Target, the BON domain of the Escherichia coli outer membrane lipoprotein DolP: DDGTLEVRVNSALSKDEQIKKEARINVTAYQGKVLLVGQSPNAELSARAKQIAMGVDGANEVYNEIRQGQ

Starting nanobody: EVQLVESGGGLVQAGGSLRLFCAASGFTSDDSIYAWLRQAPGKRREWVATIITERNPNYADSVKDRFTISRDNAKNTVSLQMNSLKPEDTAIYFCARFDFDRGPEHGGINAYWGQGTQVTVSS

In silico complex, binder last:
């Protein structure tokens, strides 16, 4: 379900030390779709967050709306 | 035509409270995700809170237990109750809405942003 999916994605993201310390990402799951919203310092970290989320069981689609810092 | 309009910002003393509103118009579905984000002077825009129709809201750690996001689908509004305000909460607050399956073939999501409302917390 969506609540459990959110927890799993958040847990997976929290294992990446750089994401944990440098990015601020909200994970929202809706009908098997995962939305990432927030900020990261660069495109590489944002893309890595999407890849991590895509690897989580039940994350059928991942949408990355993480904004990069200026 | 779709539109998000924020209101309720202003100047408040530290420790005070404000309630922000986001009025959504022109949208035809209640199955959307709303978020509040904020941008302090000289800082990056950061996420504050997210709510969907059928889910518990989520909050950034820095505002947890002080801010409450609420949604009124009948009025197409989202609000952010901000209590125990601190000078570091000073920012332009933006309402955002995310609609699935309405974007270009790649991505698959549309994001809509309001123009923002200024909140200033004096010490």
């Amino acid at each position: 379900d969506d609540g459990t999916l959110e927890v799993r994605v958040n847990s997976a993201l929290s294992k990446d030390e750089q994401i944990k310390k440098e990015a601020r990402i909200n994970v929202t799951a809706y009908q098997g779709k995962v939305l990432l919203v927030g900020q990261s310092p660069n495109a590489e970290l944002s893309a890595r967050a999407k890849q991590i989320a895509m690897g989580v069981d039940g994350a059928n689609e991942v949408y990355n709306e993480i904004r990069q810092g200026q | 035509e779709v539109q998000l309009v924020e209101s309720g910002g202003g100047l408040v003393q530290a420790g005070g409270s404000l309630r922000l509103f986001c009025a959504a118009s022109g949208f035809t579905s209640d199955d959307s995700i709303y978020a509040w984000l904020r941008q302090a002077p000289g800082k990056r825009r950061e996420w504050v809170a997210t709510i969907i129709t059928e889910r518990n809201p989520n909050y950034a750690d820095s505002v947890k237990d002080r801010f409450t996001i609420s949604r009124d689908n009948a009025k197409n509004t989202v609000s952010l109750q901000m209590n125990s305000l601190k000078p570091e909460d000073t920012a332009i607050y933006f309402c955002a809405r995310f609609d699935f399956d309405r974007g270009p073939e790649h991505g698959g999501i549309n994001a809509y942003w309001g123009q923002g409302t200024q909140v200033t917390v004096s010490s």

The site lies mainly on the target's β-strands, where hydrophobic Leu35 and Val37 are accompanied by Asn26, Thr28, Tyr30, Lys33, Tyr63 and Glu65. A helix adds the acidic Asp2 and Glu6. Numbering is sequential along each chain, not by an antibody scheme. All structures and binding outcomes here are computed, not measured. The starting nanobody cannot be placed reliably on the target.

The first step, Ile33Gln/Thr50Gln in CDR1 and CDR2, probably lowers predicted affinity. Neither design has a dependable pose, so contacts cannot explain the difference. The starting sequence stays.

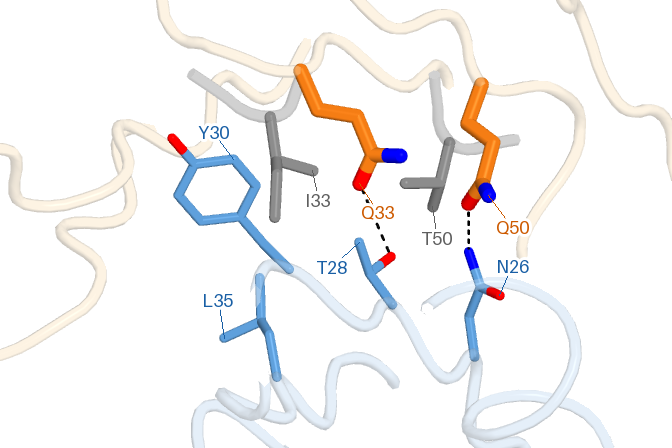
Ile33Gln/Thr50Gln with target Asn26, Thr28, Tyr30 and Leu35, with old side chains gray, new ones orange and target residues blue. Throughout, dashed lines are the polar contacts of just the one model drawn; the text follows the consensus of the predictions, so the two can differ.

With Ile33Val/Asn56Arg/Phe98Tyr, one change in each CDR, computed binding goes up sharply. A defined pose emerges: Val33 rests on target Thr28 and Leu35, and Tyr98 covers target Leu35, Val37 and Glu65. Arg56 forms a salt bridge with target Glu6 and a hydrogen bond to the Ala29 backbone. Nonpolar packing and complementary charge plausibly both help, though no change is isolated. This becomes the best design so far.

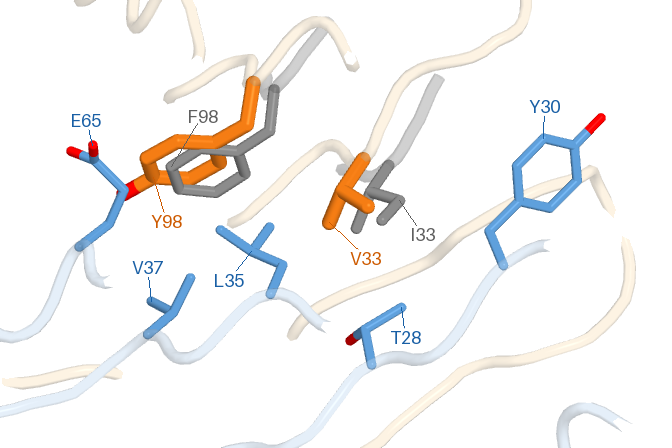
Phe98Tyr and Ile33Val with target Thr28, Leu35, Val37 and Glu65.

Ile52Val/Phe100Val/His106Arg, in CDR2 and CDR3, is far less likely to bind, by the model, and is discarded. Beforehand, Ile52 touches target Thr28 and Tyr30, Phe100 spans target Tyr30, Lys33, Leu35 and Tyr63, and His106 meets target Glu61. Afterwards no reliable pose remains. The valines may be too small to fill these spaces, but the arginine could also contribute.

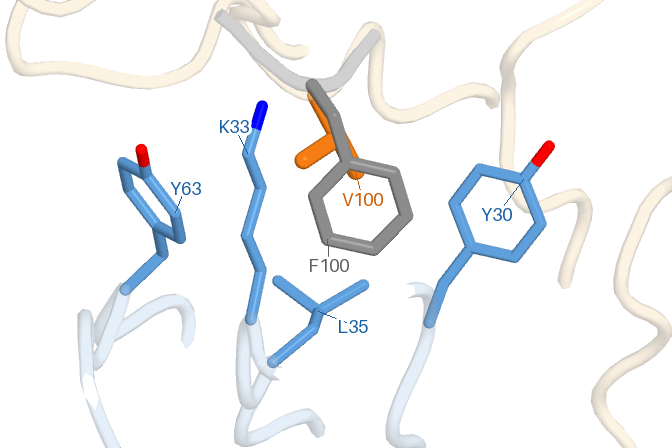
Phe100Val with target Tyr30, Lys33, Leu35 and Tyr63.

Ile52Leu alone is predicted to be helpful and is kept. Both isomers lie against target Thr28 and Tyr30. Since the partners are the same, moving the branch point away from the backbone may simply give a better fit.

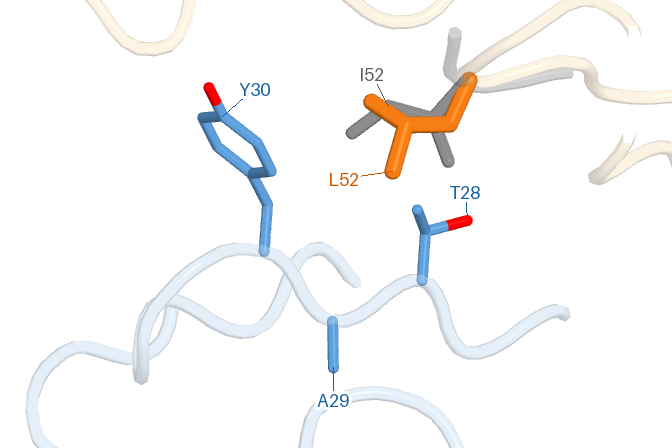
Ile52Leu with target Thr28, Ala29 and Tyr30.

Ser32Ala/His106Ser leaves predicted affinity about the same and is not kept. In the current pose, neither loop position holds a lasting contact before or after the change. Binder Arg102 gains a salt bridge to target Glu61 and contacts with Tyr63, without net benefit.

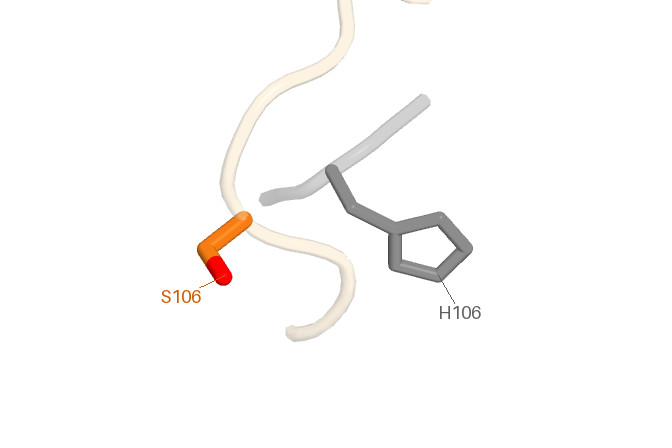
His106Ser, with the old binder overlaid on the new pose and no target residue near enough to draw.

Asp31Trp/Thr50Tyr/Arg56Asn is far inferior by the score and is dropped. In CDR1, Trp31 trades the aspartate's hydrogen bond to target Tyr30 for one to Thr28. In CDR2, Tyr50 keeps the bond to target Asn26 and reaches Val37, while neutral Asn56 loses the arginine's links to target Asp2, Glu6 and Ala29. The pose shifts, and binder Val33 leaves target Thr28 and Leu35. Added bulk, lost charge or both could be responsible.

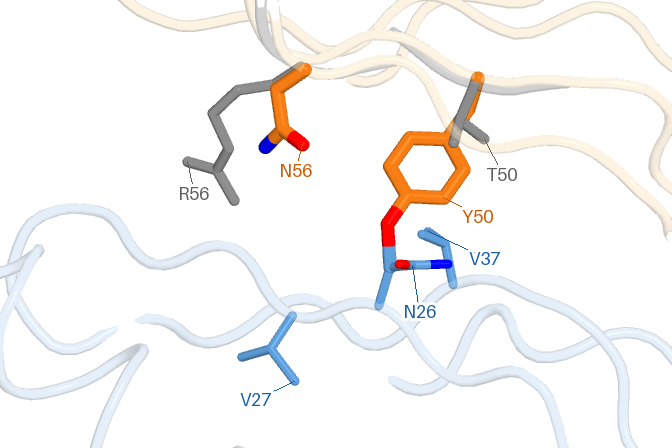
Thr50Tyr and Arg56Asn with target Asn26, Val27 and Val37, the old binder overlaid on the new pose.

After Ile109Lys in CDR3, computed binding is essentially unchanged. Lysine gives up the isoleucine's packing against target Leu35, Tyr63 and Glu65, but the backbones of binder Phe100 and Gly103 gain hydrogen bonds to that tyrosine, which may compensate. Isoleucine stays.

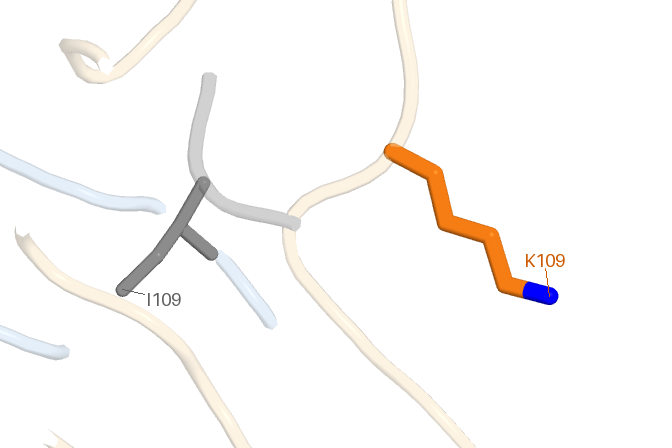
Ile109Lys, with the old binder overlaid on the new pose and no target residue in drawing range.

The step Glu54Pro/Glu105Asp is predicted to be harmless but brings no gain, and is not adopted. These CDR2 and CDR3 positions make no persistent contact with the target in either form, which probably explains their tolerance.

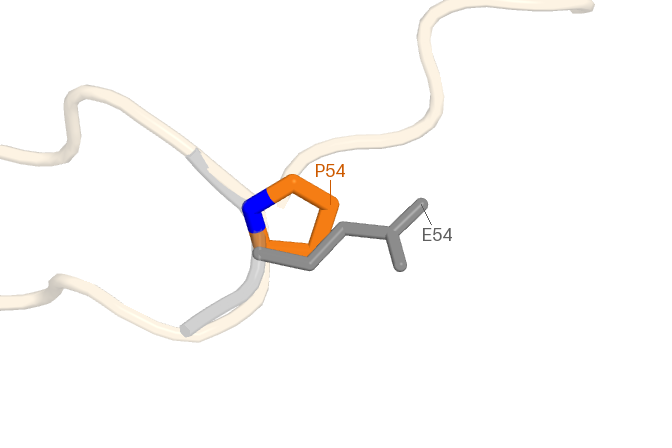
Glu54Pro, with no target residue close enough to show.

Arg56Lys/Tyr98Trp/Phe100Met is about level with the best design so far by the score, and is set aside. Lys56 loses the arginine's contacts, although binder Arg55 picks up a salt bridge to target Asp2. Trp98 preserves the tyrosine's packing and adds a hydrogen bond to target Glu65. Met100 still lies on target Tyr30 and Leu35. Large, mostly nonpolar replacements seem acceptable at 98 and 100, though gains and losses may cancel.

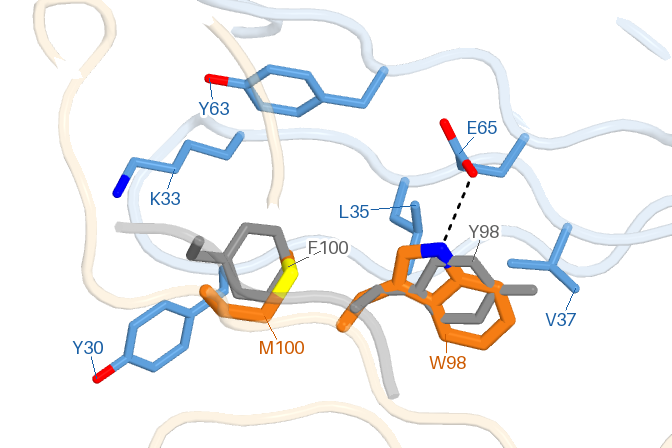
Phe100Met and Tyr98Trp with target Tyr30, Leu35, Val37 and Glu65.

Leu52His makes predicted affinity much lower, so leucine stays. Histidine retains the contact with target Thr28 but loses Tyr30, and binder Arg56 loses its salt bridges to target Asp2 and Glu6. A flat, polar ring appears to fit poorly here and to unsettle the neighboring part of CDR2.

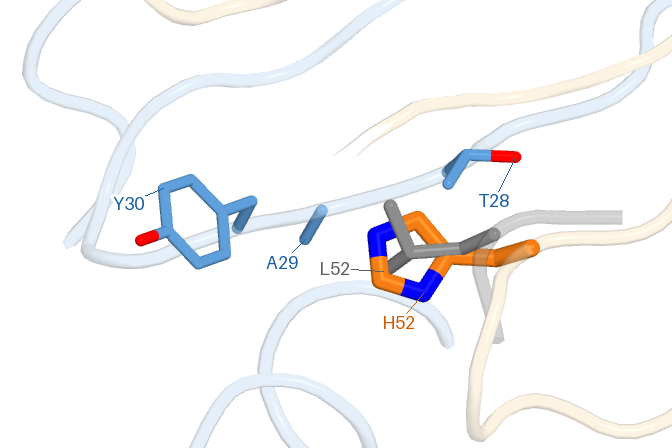
Leu52His with target Thr28, Ala29 and Tyr30.

With Tyr98Lys/Phe100Trp, the nanobody is far less likely to bind, by the model, and the pair is rejected. The original rings both cover target Leu35, whereas the variant has no trustworthy pose. Lysine may bring a charge onto the hydrophobic patch, or tryptophan may be too bulky at 100; this step cannot separate the two.

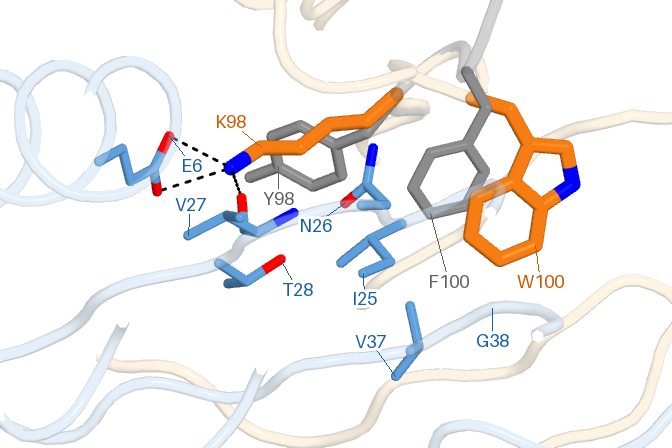
Phe100Trp and Tyr98Lys with target Glu6, Asn26, Thr28 and Val37, the old binder overlaid on the new pose.

Asp101Leu/Ile109Leu, both in CDR3, gives slightly higher predicted affinity and is carried forward. Asp101 has no stable partner, whereas Leu101 hydrogen-bonds to target Lys33 through its backbone. Leu109 keeps the isoleucine's contacts with target Leu35, Tyr63 and Glu65. The loop may settle a little better, but neither change can be credited alone.

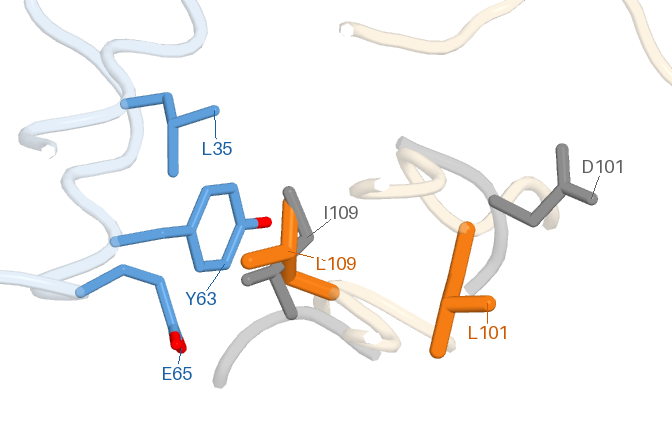
Ile109Leu and Asp101Leu with target Leu35, Tyr63 and Glu65.

Gly107Tyr/Gly108Phe is predicted to be harmful, and the CDR3 glycines stay. Tyr107 reaches target Lys33 and bonds through its backbone to target Tyr63, which Gly107 only grazes. Phe108, however, loses the backbone bond that Gly108 makes to the same residue and gains little packing. Glycine may permit a loop shape that bulky residues disfavor.

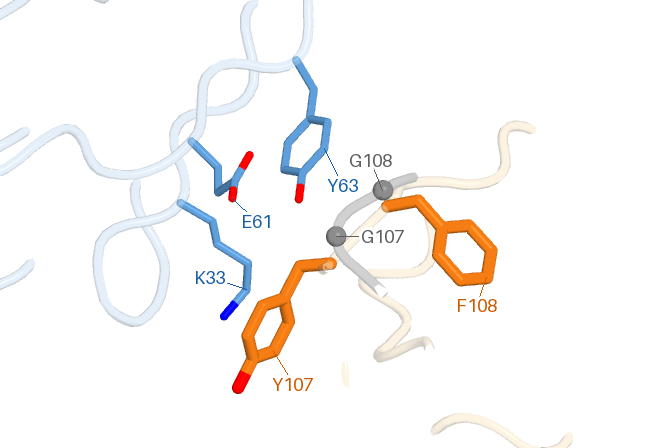
Gly107Tyr/Gly108Phe with target Lys33, Glu61 and Tyr63.

For Gly103Thr/Gly107Asp/Leu109Ile, computed binding goes down, and none of the changes is kept. Thr103 only brushes target Glu61, Asp107 loses the glycine's faint contacts, and Ile109 keeps the leucine's partners. Elsewhere, binder Trp47 leaves target Val37 and binder Phe100 leaves target Tyr63. Lost flexibility, or an acid near target Glu61, may disturb the loop.

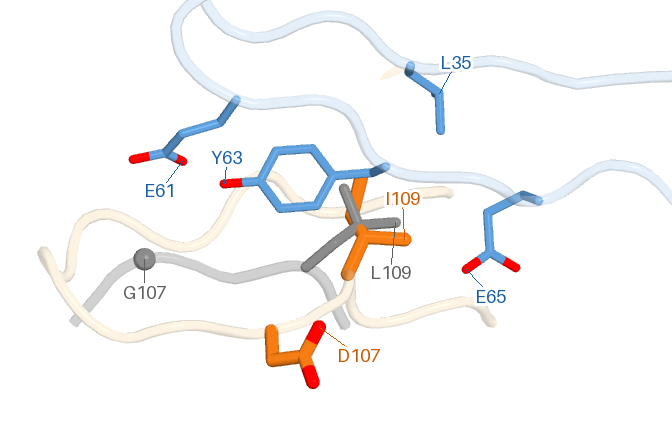
Leu109Ile and Gly107Asp with target Leu35, Glu61, Tyr63 and Glu65.

Asp30Ser/Leu52Lys/His106Ser is far inferior by the score and is discarded. Binder positions 30 and 106 have no lasting contacts either way. Lys52 keeps the leucine's partners and adds a salt bridge to target Asp2 and a bond to the Ala29 backbone. However, binder Trp47 loses target Val37 and Gln39, and binder Thr50 no longer packs against target Asn26. The local gains may come at the expense of the wider fit.

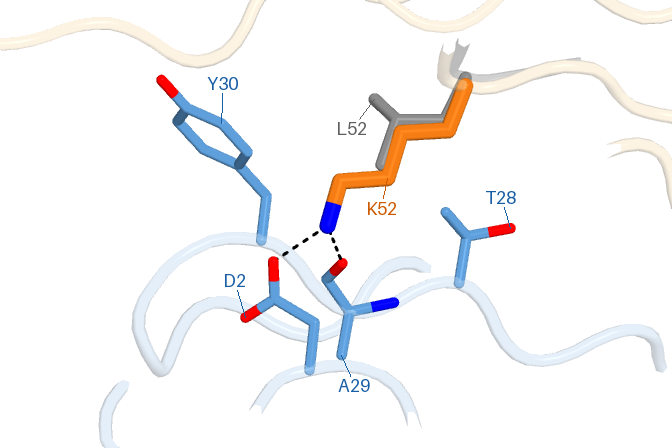
Leu52Lys with target Asp2, Thr28, Ala29 and Tyr30.

With Glu54Pro/His106Ser/Ala111Asp, predicted affinity is much lower, and the changes are dropped. Pro54 stays out of contact, and Ser106 gains hydrogen bonds to target Glu61 and Tyr63. In CDR3, Asp111 puts a negative charge beside target Glu65, which alanine only skims, and binder Leu109 and Trp113 lose target Leu35 and Arg67, respectively. Repulsion is the likeliest cause, since the other two changes are tolerated in earlier combinations.

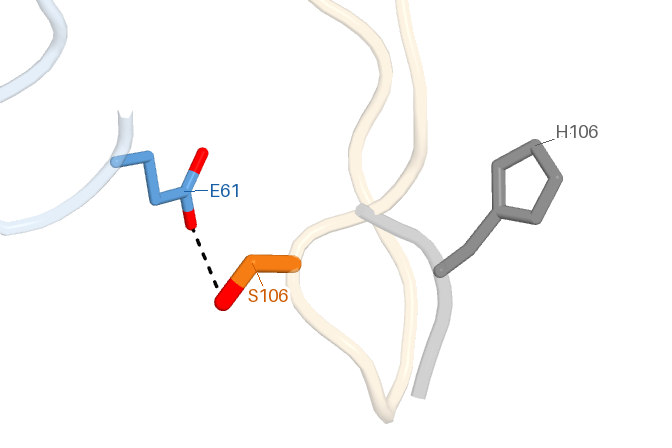
His106Ser with target Glu61, the old binder overlaid on the new pose.

The best design overall carries Ile33Val/Ile52Leu/Asn56Arg/Phe98Tyr/Asp101Leu/Ile109Leu, with a confidently modelled interface and far higher predicted affinity than the start: EVQLVESGGGLVQAGGSLRLFCAASGFTSDDSVYAWLRQAPGKRREWVATILTERRPNYADSVKDRFTISRDNAKNTVSLQMNSLKPEDTAIYFCARYDFLRGPEHGGLNAYWGQGTQVTVSS

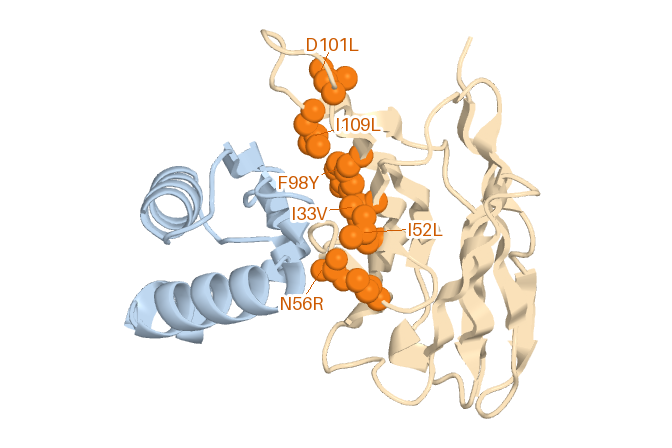
The final complex, with the target pale blue, the binder pale orange and side chains that differ from the start as orange spheres.

Against this target, the predictions favor nonpolar cover over Leu35, Val37 and their neighbors. On the binder, that means an aromatic residue at 98, a large hydrophobic one at 100, a compact aliphatic one such as Val33, and leucine at 52, the only improvement isolated by a single change. Leu109 extends the cover, although packing there appears replaceable. Polar contacts surround this core: binder Asp31 bonds to target Tyr30, binder Thr50 and Asn58 to target Asn26, and the CDR3 backbone to target Lys33 and Tyr63. A CDR2 arginine, here Arg56, seems to suit the acidic helix, while framework Trp47 and Trp113 rest on target Val37 and Arg67.

The predictions disfavor histidine at binder position 52. From combined changes, and so less certainly, they also argue against lysine at 52 or 98, a small residue at 100, replacing the glycines at 107 and 108, and placing an acid beside target Glu65.